The target is acylphosphatase from a Gammaproteobacteria bacterium.

Target sequence: MAAIRVQVYGTVQGVGFRYHTRNQAVALHLAGWVKNMHDGSVTVQAQGDAQHLAQLLEWLHQGPPHCRVARVESDWVAAEKDLTGFATY

Starting binder: SNEEEEKFERILEKLLEVVKKIPDKSLRTRAERVLKAIQQKADKFGEDVKKELSDLFALFKAMIKSGASAKSIEYMIEELEEILKEQ

Structure prediction before any mutation:
Amino acid sequence: MAAIRVQVYGTVQGVGFRYHTRNQAVALHLAGWVKNMHDGSVTVQAQGDAQHLAQLLEWLHQGPPHCRVARVESDWVAAEKDLTGFATY
Amino acid sequence: SNEEEEKFERILEKLLEVVKKIPDKSLRTRAERVLKAIQQKADKFGEDVKKELSDLFALFKAMIKSGASAKSIEYMIEELEEILKEQ
Repeated sequence: MAAIRVQVYGTVQGVGFRYHTRNQAVALHLAGWVKNMHDGSVTVQAQGDAQHLAQLLEWLHQGPPHCRVARVESDWVAAEKDLTGFATY
Repeated sequence: SNEEEEKFERILEKLLEVVKKIPDKSLRTRAERVLKAIQQKADKFGEDVKKELSDLFALFKAMIKSGASAKSIEYMIEELEEILKEQ
């Protein structure tokens, strides 16, 4: 099991980005969360199979319609014990 | 299978190109070395190992393209080195 943390910059708050990100993560069987940050960015943390993490990360570069993703940064992180489901904050 | 072998070779070749974008020279050299070693030993890997490597290659590629930190890159190199060592 791998885990990543992703910072997404652009026009990504107040435009349905977190809703669509959660739906993508659930469809990929990933656990984690997505959260709006005070600087206007969105943080996504996801854990699960490496192939599915790669697919989520590639999708995040595009984002859903009406969102504009300008930049994506990612890091490998420690998996959170007992994390299930995918939350929005 | 022949489909899994083609996928492995394709993603490995793509990752070899992407690791040239790693900013840190030492990590870039280390990444190139482990990937070339994997490439040279590919015929000795079982299909399960090739599938695991292909999935890790895809993640590694995506993270380098999204500006992963040097620590994250080093962690991913170490994971590949460990898999290679087990073969």

Nobody has measured binding here; every structure and effect described is a computer prediction.

## Candidate 1: I11N+T29E

Q: The starting binder, our first template, has no reliable pose, so Ile11 (helix 1) and Thr29 (helix 2) have no assignable contacts. True or false: I11N+T29E would impair recognition of the target?

A: False; predicted recognition improves, and this becomes the template. Neither new residue touches the target consistently, so contacts don't explain the gain, and neither edit can be credited alone.

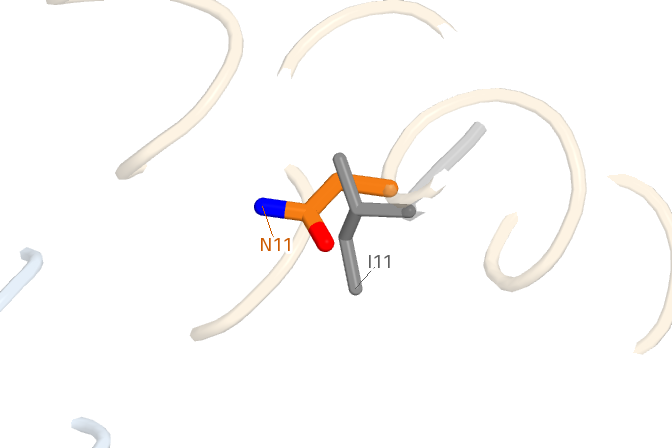
I11N, with no target residue near enough to draw; close-ups show old side chains gray, new ones orange and target residues blue. Only one of the repeated predictions is pictured each time, with dashes for its possible hydrogen bonds; the text goes by what most predictions agree on, which may be fewer bonds.

## Candidate 2: L59E

Q: Binder Leu59, in helix 3, rests against target Ala50, Leu53 and Ala54. Does L59E damage binding?

A: It does; predicted binding suffers badly, and the pose becomes uncertain. Pressing a charge into this nonpolar patch probably costs both leucine's packing and glutamate's contact with water.

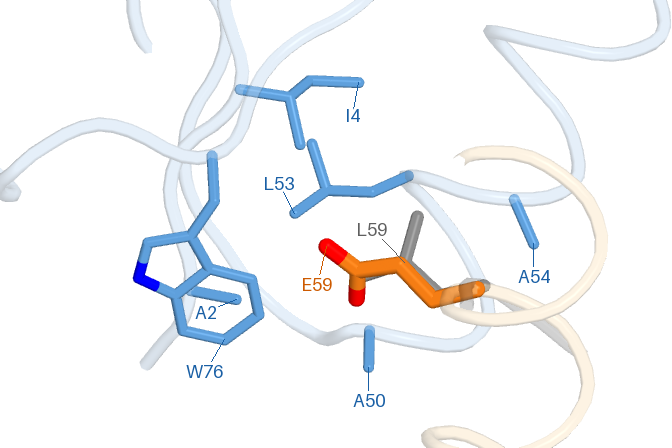
L59E, overlaid on the template's pose, with target Ala50, Leu53, Ala54 and their neighbors.

## Candidate 3: A62E

Q: Binder Ala62, also in helix 3, sits against target Leu57. Does A62E make the binder bind better?

A: No, it is predicted to bind worse, with no dependable pose. Glutamate likely suits the hydrophobic leucine poorly, and nearby target Glu58 may repel it.

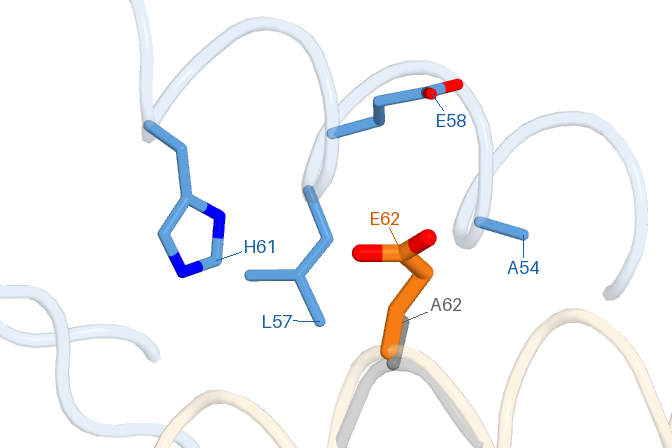
A62E with target Ala54, Leu57, Glu58 and His61.

## Candidate 4: L56E

Q: Binder Leu56, in helix 3, only grazes target Ala50. What does L56E do to predicted binding?

A: Decline. The drop is large, and the model cannot place the binder with confidence. So light a contact hardly explains this; the leucine may instead support the binder's own fold.

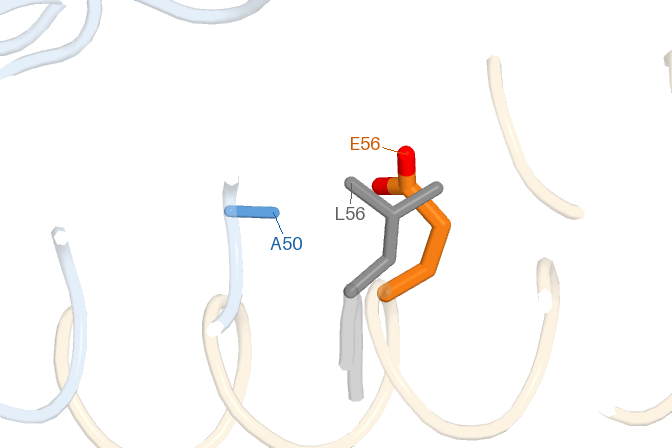
L56E with target Ala50.

## Candidate 5: A68L+S72V

Q: Binder Ala68, in a loop, brushes target Ser74 and Asp75. Binder Ser72, in helix 4, lies against Asp75 and hydrogen-bonds to it and to the target's Trp76 backbone. Would I regret ordering A68L+S72V?

A: Probably; predicted binding gets worse, and no clear pose remains. Valine lacks serine's hydrogen-bonding hydroxyl, and leucine may crowd the loop, but the two effects cannot be separated.

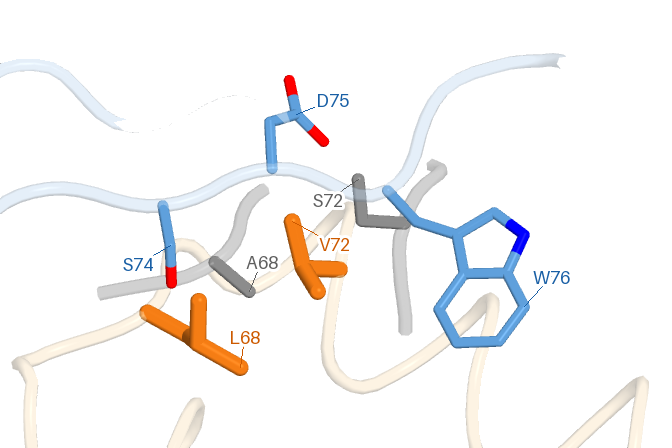
A68L+S72V with target Ser74, Asp75 and Trp76.

## Candidate 6: G46S

Q: Binder Gly46, in a loop, makes no lasting target contact. Is it true that G46S would impair recognition?

A: No; predicted recognition stays steady, and the template keeps glycine. Serine also stays clear of the target, and the loop apparently accommodates it.

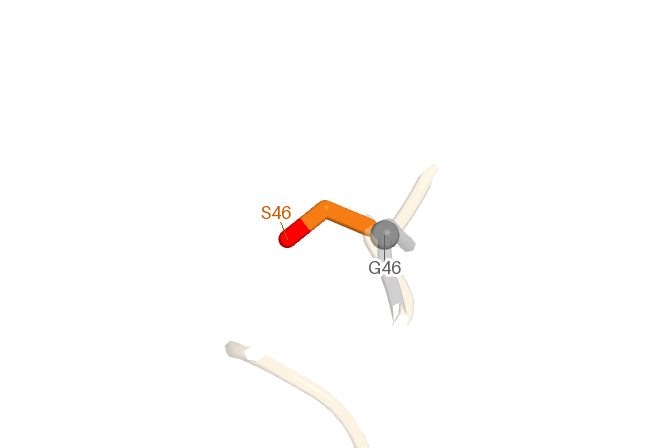
G46S, with no target residue close enough to draw.

## Candidate 7: E79Q

Q: Binder Glu79, in helix 4, has no persistent target contact. Does E79Q harm binding?

A: It doesn't; predicted binding improves, and the edit joins the template. Gln79 makes no regular contact either, so the cause is unclear, though removing a negative charge might help at a distance.

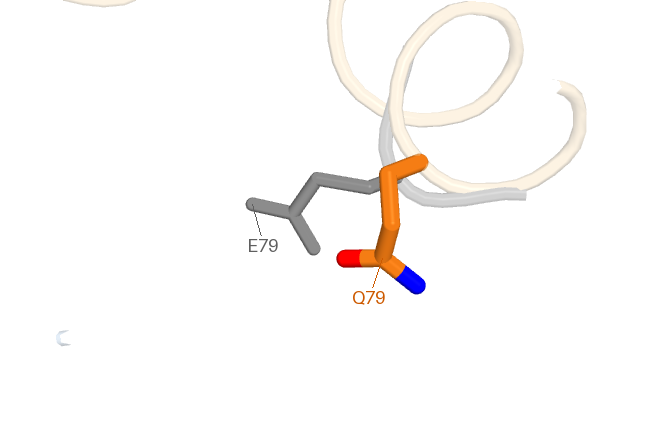
E79Q, with no target residue within drawing range.

## Candidate 8: K7E

Q: Binder Lys7, in helix 1, lightly touches target Gln51. Does K7E strengthen binding?

A: No, predicted binding stays about the same, so lysine remains. Glutamate loses that touch, suggesting it contributes little.

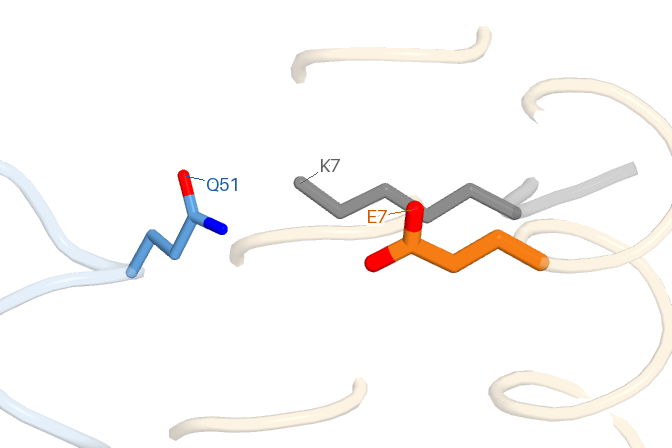
K7E with target Gln51.

## Candidate 9: Q40R

Q: Binder Gln40, in helix 2, has no regular partner on the target. What verdict describes the predicted effect of Q40R?

A: None. Arginine finds no partner either, so its charge presumably has little to act on. The template is unchanged.

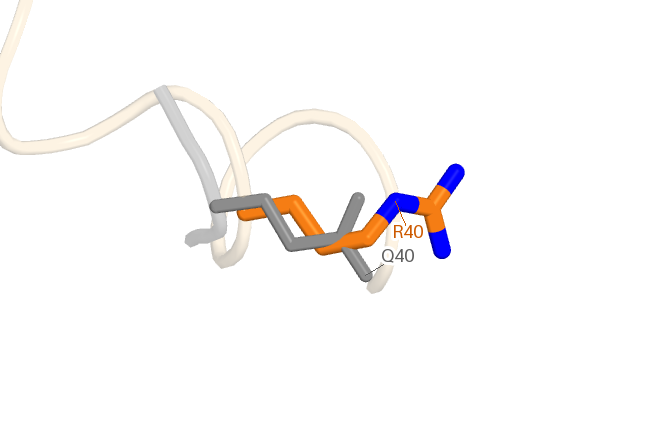
Q40R, with no target residue near enough to show.

## Candidate 10: L56I

Q: Binder Leu56 still just skims target Ala50. Is L56I an order I'd regret?

A: Probably; predicted binding weakens. Ile56 loses the contact, and binder Asp55 now lies near the like-charged target Asp49. Since both glutamate and isoleucine fare worse, leucine's shape seems to matter as well as its hydrophobicity.

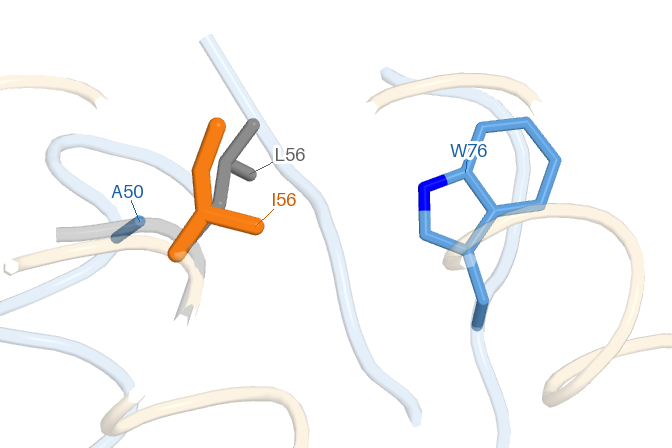
L56I with target Ala50 and Trp76.

## Candidate 11: D55G

Q: Binder Asp55, in helix 3, presses against target Gln51. True or false: D55G would impair recognition?

A: False; predicted recognition improves greatly, giving a new template. Gly55 only brushes target Ala50 and Gln51, but binder Leu59 gains packing with target Ile4, and binder Met76 with target Trp76. Removing bulk and a negative charge near target Asp49 may let the helix settle closer.

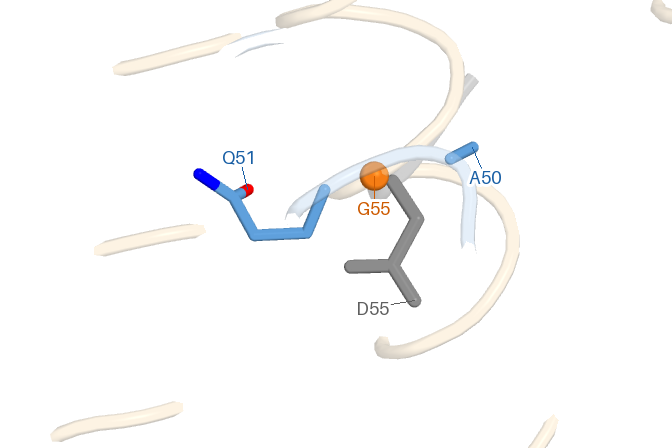
D55G with target Ala50 and Gln51.

## Candidate 12: G67H

Q: Binder Gly67, in the loop after helix 3, makes slight contact with target Ser74. Does G67H damage binding?

A: It doesn't; predicted binding improves greatly, and the template adopts it. His67 lies against target Arg71, and binder Ala62 adds contact with target Ala54. Binder Ser66 now packs against target Leu57 and trades a hydrogen bond to target Ser74 for one to His61. The ring probably supplies packing that glycine cannot, while reseating its neighbors.

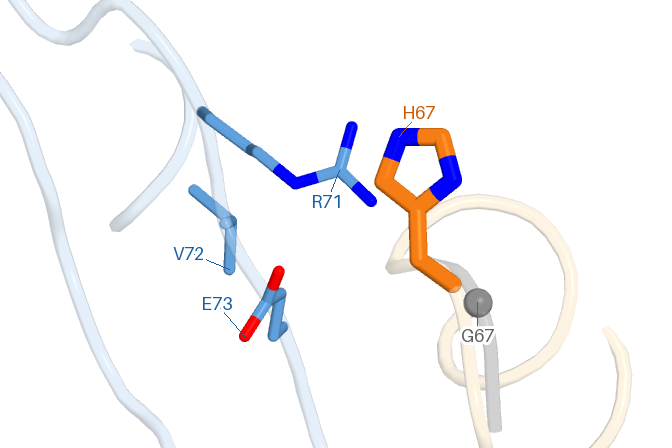
G67H with target Arg71, Val72 and Glu73.

## Candidate 13: A62V

Q: Binder Ala62 now nestles against target Ala54 and Leu57. Does A62V improve binding?

A: No, predicted binding holds about level, so alanine stays. Val62 contacts target Leu57 and Glu58, and binder Phe60 reaches target Trp76. Given the earlier glutamate result, this site seems to prefer small nonpolar residues.

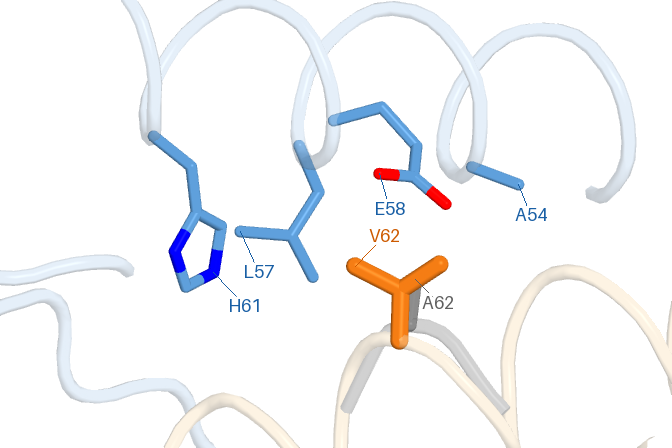
A62V with target Ala54, Leu57, Glu58 and His61.

## Candidate 14: L59M+Y75W

Q: Binder Leu59 covers target Ala50, Leu53 and Ala54, while binder Tyr75, in helix 4, packs against and hydrogen-bonds to target Trp76. What is the predicted consequence of L59M+Y75W?

A: Decline. It is a steep one, although Met59 touches target Ile4, Leu53, Ala54 and Trp76, and binder Trp75 touches target Ala2 and Trp76. The tyrosine's hydrogen bond is gone, binder Met63 loses target Ile4, and binder Ser66 switches from target His61 back to Ser74. The new shapes may displace helix 3, but neither edit can be blamed alone.

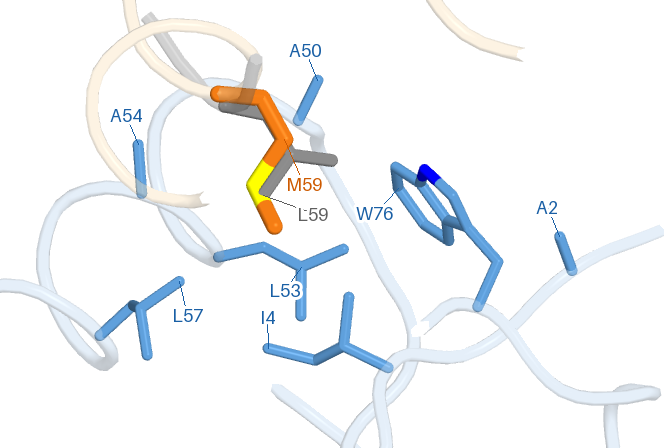
L59M with target Ile4, Leu53, Ala54, Trp76 and their neighbors.

## Candidate 15: Y75E

Q: The template's Tyr75 retains its packing and hydrogen bond with target Trp76. Would I regret ordering Y75E?

A: Not really; predicted binding is essentially unchanged, and tyrosine stays. Glu75 still lies against Trp76, without the hydrogen bond. Binder Leu59 also reaches that tryptophan, and binder Met63 and Ser66 gain backbone hydrogen bonds to target Ser74, perhaps compensating. Losing the tyrosine's bond thus seems insufficient to explain the previous decline.

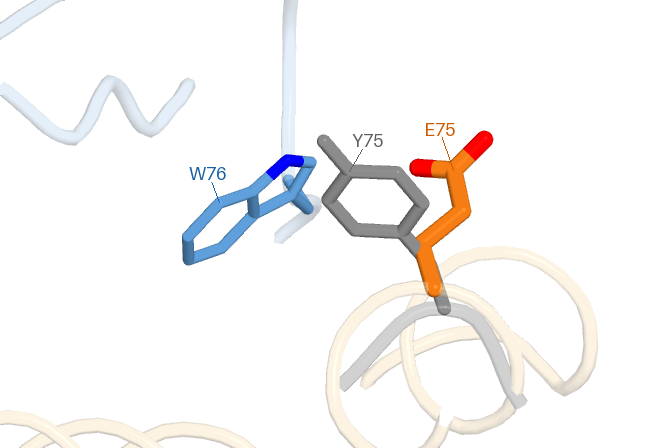
Y75E with target Trp76.

## Candidate 16: N11V

Q: Binder Asn11, in helix 1, now glances against target Gln51. Is it true that N11V would impair recognition?

A: No; predicted recognition stays steady, and asparagine is kept. Valine has no lasting target contact, so a polar side chain appears unnecessary here.

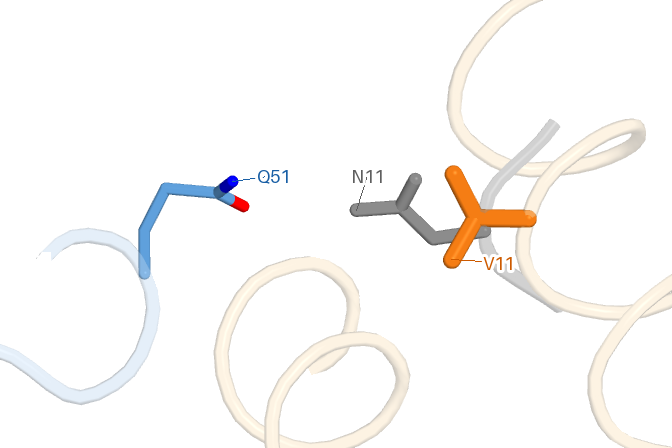
N11V with target Gln51.

## What this target wants

The best design is candidate 12, carrying I11N+T29E+D55G+G67H+E79Q. It has a confidently modelled interface and is predicted to bind far better than the start.

Its sequence: SNEEEEKFERNLEKLLEVVKKIPDKSLRERAERVLKAIQQKADKFGEDVKKELSGLFALFKAMIKSHASAKSIEYMIEQLEEILKEQ

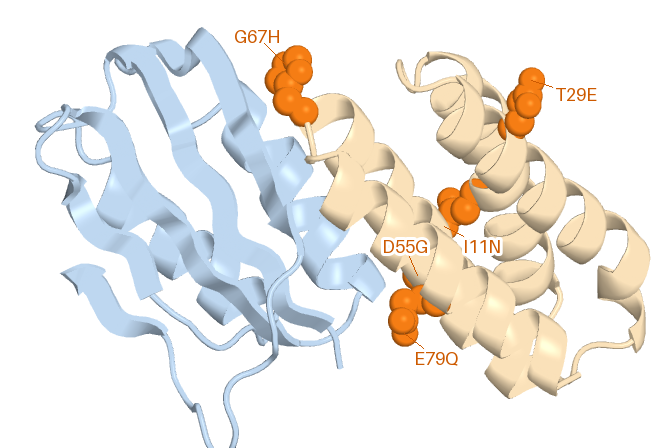
The final complex, with the target pale blue, the binder pale orange and side chains changed from the start as orange spheres.

The predictions favor a nonpolar face on binder helix 3. Leucine at 59 and a small nonpolar residue at 62 cover target Ala50, Leu53, Ala54 and Leu57, while Met63 reaches target Ile4 and the strand from Ser74 to Trp76. Glycine is favored over aspartate at binder position 55, and leucine is preferred at 56.

Polar contacts border this core. Binder Lys61 forms a salt bridge with target Glu58, and binder Ser66 hydrogen-bonds to target His61 and the Ser74 backbone. Binder Ser69 and Ser72 hydrogen-bond to target Asp75, suggesting a role for small hydroxyl side chains, though none of these residues was tested alone. Histidine at binder position 67 is favored for covering target Arg71. Binder Tyr75 and Met76 flank target Trp76, although position 75 also accepts glutamate.

The predictions argue against glutamate at binder positions 56, 59 and 62, isoleucine at 56, and the pairs A68L+S72V and L59M+Y75W. Binder positions 7, 11, 40 and 46 appear more forgiving.